The starting design was a nanobody modelled against a helical face of a DUF6438 domain-containing protein from an unclassified Paenibacillus.

Target: MFKSISLERTVCLGSCPIYKVVLFADGTVFWEGEAFVHCLGNHEWMISTDAVESIQQLLDSFGFRTFTYESVLWMEDLPSCMITVEYMDDEIIVLDHPYGITELDKHITTFEKALEHLIGTAPYVGSKNKGSS

Starting nanobody: QVQLQESGGGLEQPGGSLRLSCATSGVIPDYSLLGWYRQAPGKQRELVATFFIGGPPAYADFVEGRFTISRDNAKNTVYLQMNGLRPEDTAVYYCHAFVDDDDTNDLYEYWGQGTQVTVSS

Here is the predicted structure of the unmutated complex.
Amino acid sequence: MFKSISLERTVCLGSCPIYKVVLFADGTVFWEGEAFVHCLGNHEWMISTDAVESIQQLLDSFGFRTFTYESVLWMEDLPSCMITVEYMDDEIIVLDHPYGITELDKHITTFEKALEHLIGTAPYVGSKNKGSS
Amino acid sequence: QVQLQESGGGLEQPGGSLRLSCATSGVIPDYSLLGWYRQAPGKQRELVATFFIGGPPAYADFVEGRFTISRDNAKNTVYLQMNGLRPEDTAVYYCHAFVDDDDTNDLYEYWGQGTQVTVSS
């Protein structure tokens, strides 16, 4: 069981959303929008206990606690999705995923987007040109 | 577009077994997240089991080792093997998918229409 999850999307060479979100096990979410998002600054909301349980199962199905990813990318201009999970036993696991052009990372990006979906970031990120939703 | 169609529900006795199937149509990329949810009368819909294609499954605590989720890649079918059925397993069971669109950077969520599982007391 997680105590907290943070997810941060960092700067890129374009207009990509830059923000940080933190979820606590009680369903409290803190948001900080930095750039290229609908909601700049600090916001907070609550998600349901069912959503929190779904997020725990998402972590388990991904195998997050034992997942290892080593990026050897030296290109500092790639955006990253950094996910930090603190577990109830105080273990802290960090996934720092500098994502780009490789198809081998799709299971990681699907996990990242599913996590964002369950946390409820979409209204805060915004986008009129995202395609079907 | 993706369509999900459940089958295999029905009436069963306590301790019995059922195998639910979810036929998928359309393109389901290998990195998709698939799963089963259930909803009993008067209750909220809850996750039963989920997995990333090619990854390990995860189960809700109430499953207690009785259910197994799996996929037949050749048939594009997701299964939920349900053993040791109990009256509290009575619910409509829904197939679920998260599919990431390569081109639009959007995540699409799909649900089936549901299949009824009834366990007599």
């Amino acid at each position: 069981m997680f105590k907290s999850i943070s997810l941060e999307r960092t700067v890129c060479l374009g207009s990509c959303p830059i923000y940080k979100v933190v979820l606590f096990a009680d369903g409290t979410v803190f948001w900080e929008g930095e750039a290229f998002v609908h909601c700049l600054g600090n916001h907070e909301w609550m998600i349901s206990t069912d959503a929190v349980e779904s997020i725990q199962q998402l972590l388990d199905s991904f195998g997050f606690r034992t997942f290892t990813y080593e990026s050897v990318l030296w290109m500092e201009d790639l955006p990253s999705c950094m996910i930090t999970v603190e577990y109830m036993d105080d273990e802290i696991i960090v996934l720092d995923h500098p994502y780009g052009i490789t198809e081998l990372d799709k299971h990681i990006t699907t996990f990242e987007k599913a996590l964002e979906h369950l946390i409820g970031t979409a209204p805060y990120v915004g986008s009129k040109n995202k395609g079907s939703s | 577009q993706v369509q999900l169609q459940e089958s295999g529900g029905g009436l069963e006795q306590p301790g019995g077994s059922l195998r639910l199937s979810c036929a998928t149509s359309g393109v389901i990329p290998d990195y998709s997240l698939l799963g089963w949810y259930r909803q009993a009368p008067g209750k909220q819909r809850e996750l039963v089991a989920t997995f990333f294609i090619g990854g390990p499954p995860a189960y809700a605590d109430f499953v207690e080792g009785r259910f197994t989720i799996s996929r037949d890649n050749a048939k594009n079918t997701v299964y939920l093997q349900m053993n040791g059925l109990r009256p509290e397993d009575t619910a409509v069971y829904y197939c679920h998918a998260f599919v990431d669109d390569d081109d639009t950077n959007d995540l699409y969520e799909y649900w089936g229409q549901g299949t009824q599982v009834t366990v007599s007391s």

Residues are numbered sequentially along each chain, without an antibody scheme. All structures and outcomes here are computed predictions, and none has been tested by experiment.

In CDR1, the binder's Tyr31 lay against target Lys106 and His107, with a backbone hydrogen bond to Thr110. In CDR2, Phe52 sat among target Leu58, Ser61, Phe62, Thr110 and Phe111. CDR3 rested Phe98 and Leu107 around target Ala114, while its Asp100 and Asp102 formed salt bridges with target Lys113 and Lys106, respectively.

Round 1 put arginine in place of Gly55 and histidine in place of Asp100, and predicted affinity was much higher. Where glycine had made no steady contact, Arg55 hydrogen-bonded to the backbone of target Phe62. His100 gave up the salt bridge and lay against target Thr109 and Lys113. Arginine's reach may have helped, though the two effects could not be separated. This variant became the parent sequence, the base for further changes.

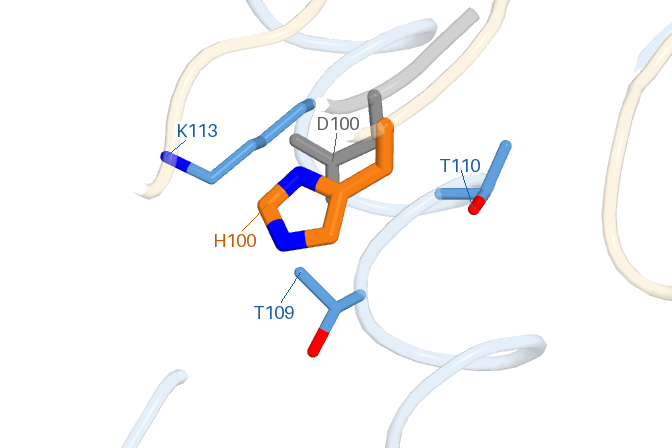
Histidine in place of Asp100 near target Thr109, Thr110 and Lys113, with the old side chain gray, the new orange and the target blue. In every panel, a dashed line is a polar contact in that particular model; a bond that most other predictions lack is treated as absent in the text.

Round 2 tried phenylalanine in place of Tyr31 and glutamate in place of Asp101, a pair predicted to be very damaging. Phe31 kept tyrosine's contacts, and neither acid at 101 steadily touched the target. The binder's Thr50 left target Gln57 and His100 left target Lys113, while Leu107 reached target Thr110. These shifts did not clearly explain so large a loss.

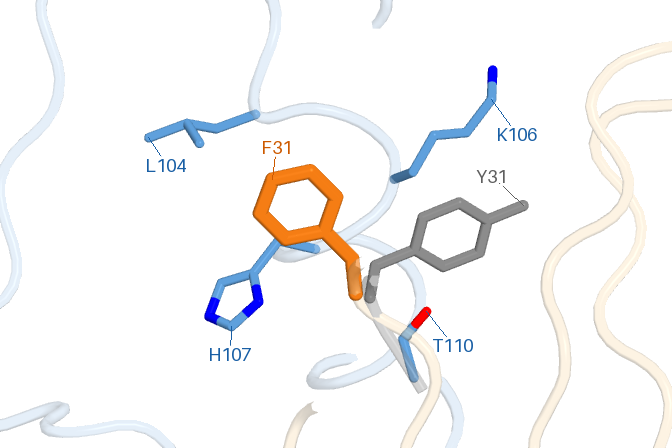
Phenylalanine in place of Tyr31, with target Leu104, Lys106, His107 and Thr110.

Round 3, with tyrosine in place of Asp30 and asparagine in place of Ile53, was expected to give a weaker binder. Both original residues had only grazed target His107. Tyr30 now leaned on it and Asn53 made a backbone hydrogen bond to it, so added contact was evidently no guarantee of improvement.

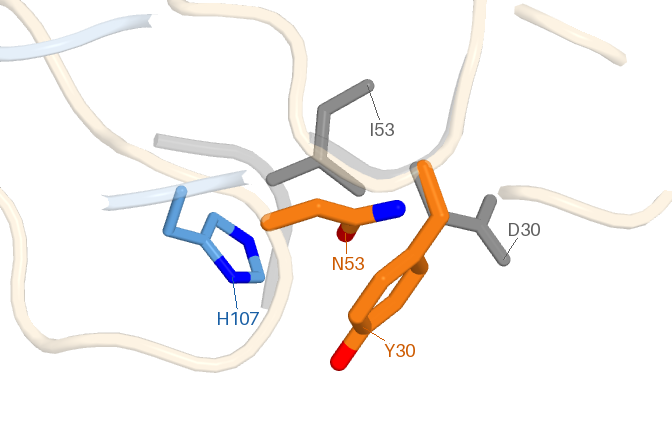
Tyrosine in place of Asp30 and asparagine in place of Ile53, beside target His107.

In round 4, leucine in place of Ala58 was predicted to be beneficial. Like alanine, it touched target Gln57, Asp60 and Ser61, but its larger side chain probably covered them more fully. Elsewhere, the binder's Ile53 gained a backbone hydrogen bond to target His107, and its Glu46 no longer sat near the similarly charged target Asp50. Leu58 joined the parent sequence.

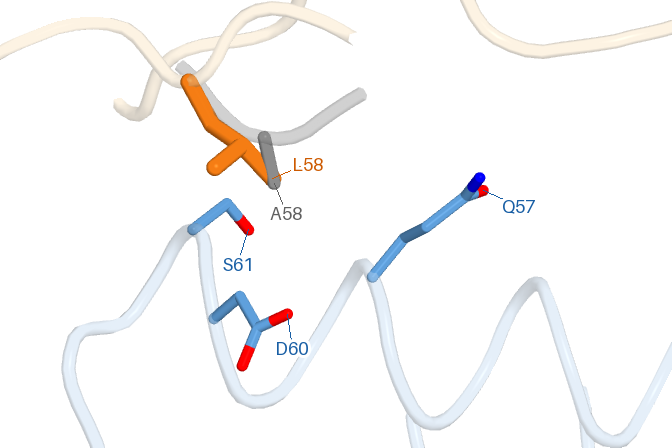
Leucine in place of Ala58, with target Gln57, Asp60 and Ser61.

Round 5 introduced phenylalanine in place of Tyr31 by itself, and predicted affinity was far lower. The ring still met target Lys106 and His107 and the bond to Thr110 survived, although the binder's Ile53 lost its backbone bond. Removing the hydroxyl was therefore enough to do harm, and may account for round 2, but the contacts did not reveal why.

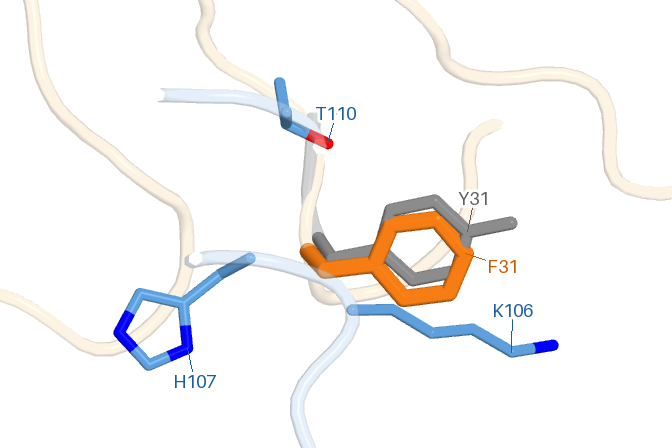
Phenylalanine in place of Tyr31, with target Lys106, His107 and Thr110.

Glutamate in place of Asp30 and isoleucine in place of Phe52, in round 6, were together predicted to be strongly deleterious. The model could not place this nanobody reliably, leaving no new contacts to read. Asp30 had been peripheral, whereas Phe52 had occupied a largely hydrophobic patch, so losing its flat ring seemed the likelier cause.

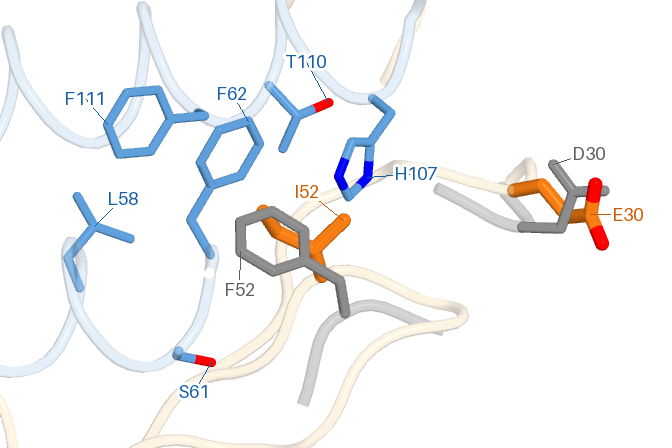
Isoleucine in place of Phe52 and glutamate in place of Asp30, with target Leu58, Ser61, Phe62, His107, Thr110 and Phe111.

Round 7 combined phenylalanine in place of Leu33 with tryptophan in place of Phe52, and a much weaker binder was expected. Trp52 lost target Leu58 and Ser61, which were taken up by Phe33 where leucine had only brushed them. The backbone bonds of the binder's Tyr31 and Ile53 both disappeared. Two enlarged side chains may have crowded the patch and displaced their neighbours.

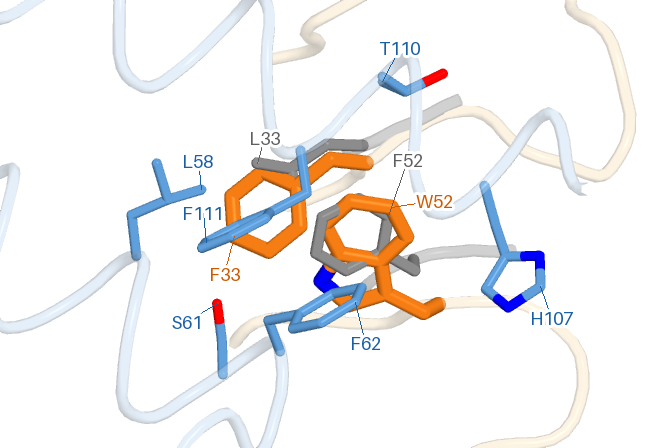
Tryptophan in place of Phe52 and phenylalanine in place of Leu33, with target Leu58, Ser61, Phe62, His107, Thr110 and Phe111.

For round 8, leucine in place of Tyr31 and threonine in place of Asp102 were predicted to be highly damaging. No trustworthy binding arrangement emerged. Both old residues had held target Lys106, one with a ring and the other with a negative charge, and losing either could have mattered.

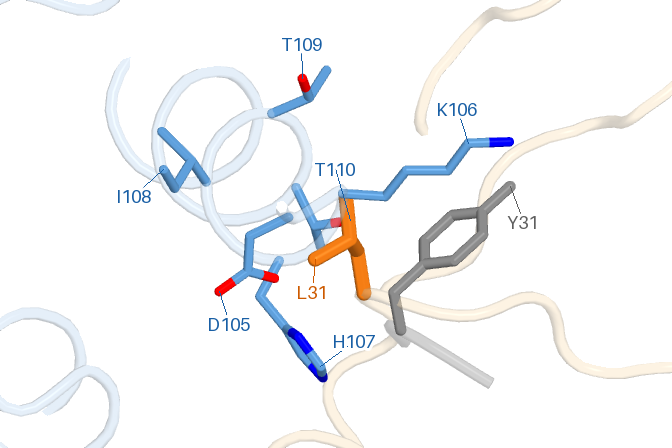
Leucine in place of Tyr31, overlaid on the earlier pose, with target Asp105 through Thr110.

Predicted affinity was far lower in round 9, which put arginine in place of Leu33 and phenylalanine in place of Leu107. The binding position was again uncertain. Arginine may have brought a charge too near the hydrophobic patch, or the rigid ring may have fitted poorly where leucine had met target Lys113, Ala114 and His117.

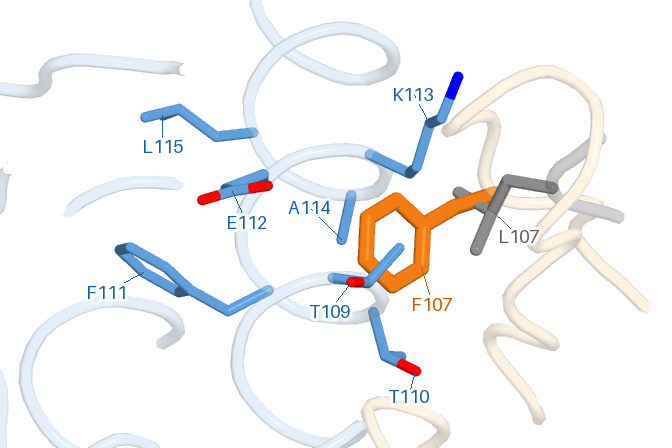
Phenylalanine in place of Leu107, overlaid on the earlier pose, with target Thr109 through Leu115.

Round 10 placed serine in place of Tyr31 and glycine in place of Arg55, which was predicted to be severely deleterious. Ser31 still reached target Lys106 and Thr110 but no longer His107. Gly55 lost arginine's hold on target Phe62 and His107. Both changes thus withdrew cover from the same histidine, a plausible source of the loss.

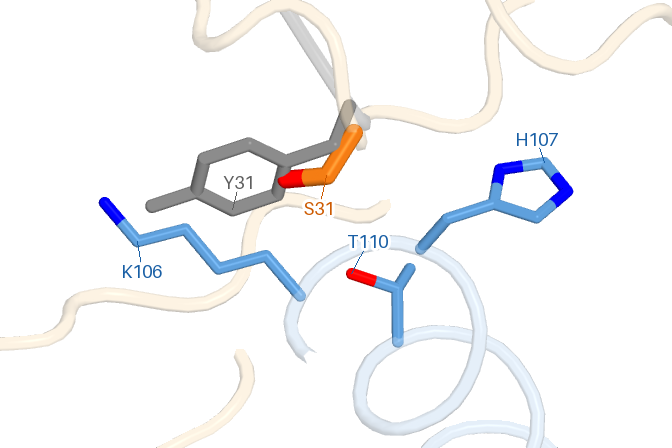
Serine in place of Tyr31, with target Lys106, His107 and Thr110.

In round 11, proline in place of Asp30 and glutamate in place of Asp106 were predicted to be neutral. Pro30 skimmed target His107 as aspartate had, and neither acid at binder position 106 made a steady contact. Their marginal role probably explained the tolerance. The parent sequence stayed as it was.

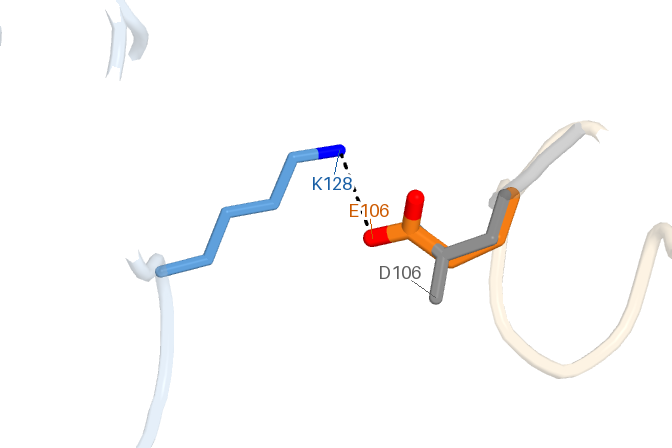
Glutamate in place of Asp106, with target Lys128.

Round 12, with glutamate in place of Asn105 and tyrosine in place of Glu109, was expected to yield a far weaker binder. Asn105 had made a backbone hydrogen bond with target Lys113, and Glu109 a hydrogen bond with target His117. The variant had no dependable modelled position, so disruption of these polar links remained only a possibility.

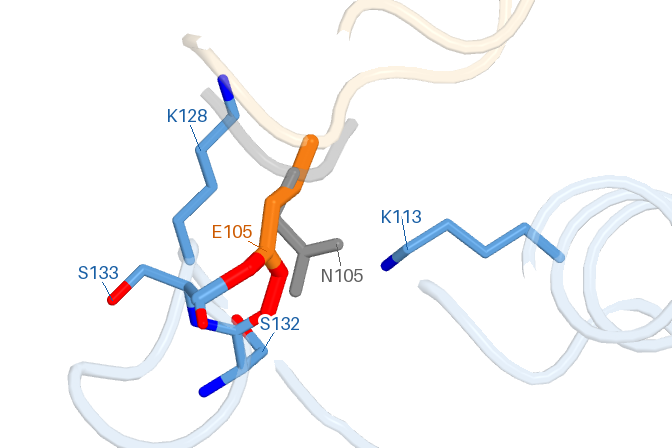
Glutamate in place of Asn105, with target Lys113, Lys128, Ser132 and Ser133.

Round 13 brought glutamine in place of Tyr31 and glutamine in place of Leu58, and predicted affinity was much lower. Gln31 retained tyrosine's partners, while Gln58 lost target Gln57. The binder's Ile53 also lost its backbone bond, and His100 left target Thr110. Either change could have contributed, though round 5 had shown how sensitive position 31 was.

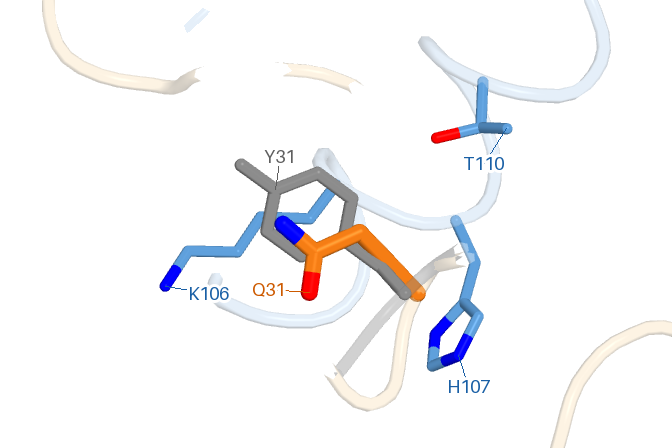
Glutamine in place of Tyr31, with target Lys106, His107 and Thr110.

Arginine in place of Leu33 and leucine in place of Phe52 made up round 14 and were predicted to be very damaging. The model found no convincing arrangement. Leucine may have underfilled the patch around target Phe62 and Phe111, but Arg33 had also featured in round 9, leaving both changes suspect.

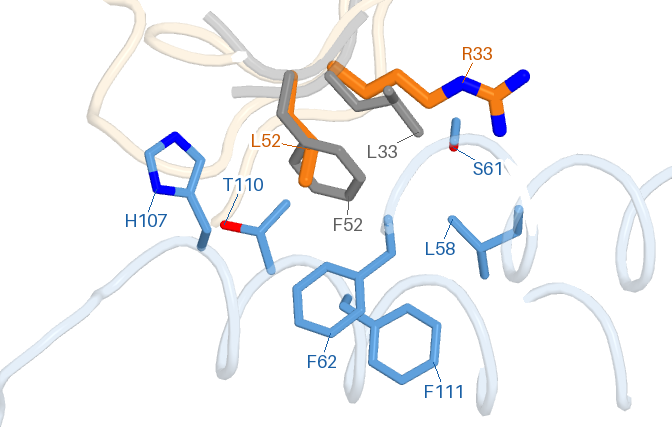
Leucine in place of Phe52 and arginine in place of Leu33, overlaid on the earlier pose, with target Leu58, Ser61, Phe62, His107, Thr110 and Phe111.

Round 15 used threonine in place of Leu58 and leucine in place of His100, a combination predicted to be advantageous. Thr58 stayed against target Asp60 and Ser61 and now hydrogen-bonded to Gln57, as did the backbone of the binder's Tyr59. Leu100 kept target Thr109, exchanging Thr110 and Lys113 for Lys106. The binder's Arg55 moved its hydrogen bond from target Phe62 to His107, while Ile53 lost its own. Threonine's hydroxyl plausibly suited this polar spot, and leucine the hydrocarbon stem of lysine, but neither was tried alone. Both were kept.

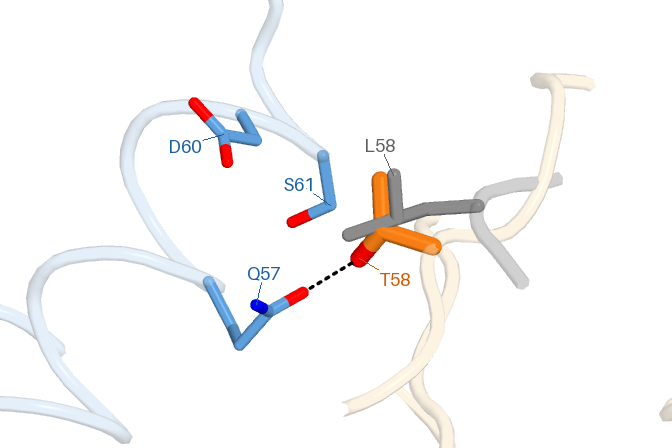
Threonine in place of Leu58, with target Gln57, Asp60 and Ser61.

That variant, carrying Arg55, Thr58 and Leu100, was the best overall and was expected to be a much stronger binder than the starting design.

Final nanobody: QVQLQESGGGLEQPGGSLRLSCATSGVIPDYSLLGWYRQAPGKQRELVATFFIGRPPTYADFVEGRFTISRDNAKNTVYLQMNGLRPEDTAVYYCHAFVLDDDTNDLYEYWGQGTQVTVSS

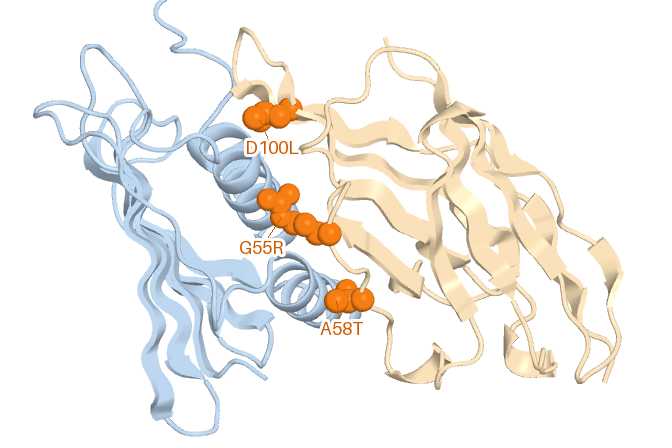
The whole final complex, with the target pale blue, the binder pale orange and the side chains that differ from the start as orange spheres.

For this target, the predictions favor tyrosine at binder position 31, against target Lys106 and His107, and phenylalanine at 52, in the patch around target Leu58, Phe62 and Phe111. The evidence for tyrosine is firmer, since Phe52 was never changed alone. They also favor a long hydrogen-bond donor such as arginine at 55, leucine or threonine at 58 beside target Gln57, and an uncharged residue such as leucine at 100, although only leucine at 58 was assessed singly. In CDR3, they support keeping Asp102 paired with target Lys106, Leu107 against target Ala114, and the polar Asn105 and Glu109. They argue against replacing Tyr31, even with phenylalanine, and more tentatively against resizing Phe52 or putting bulk or charge at binder position 33.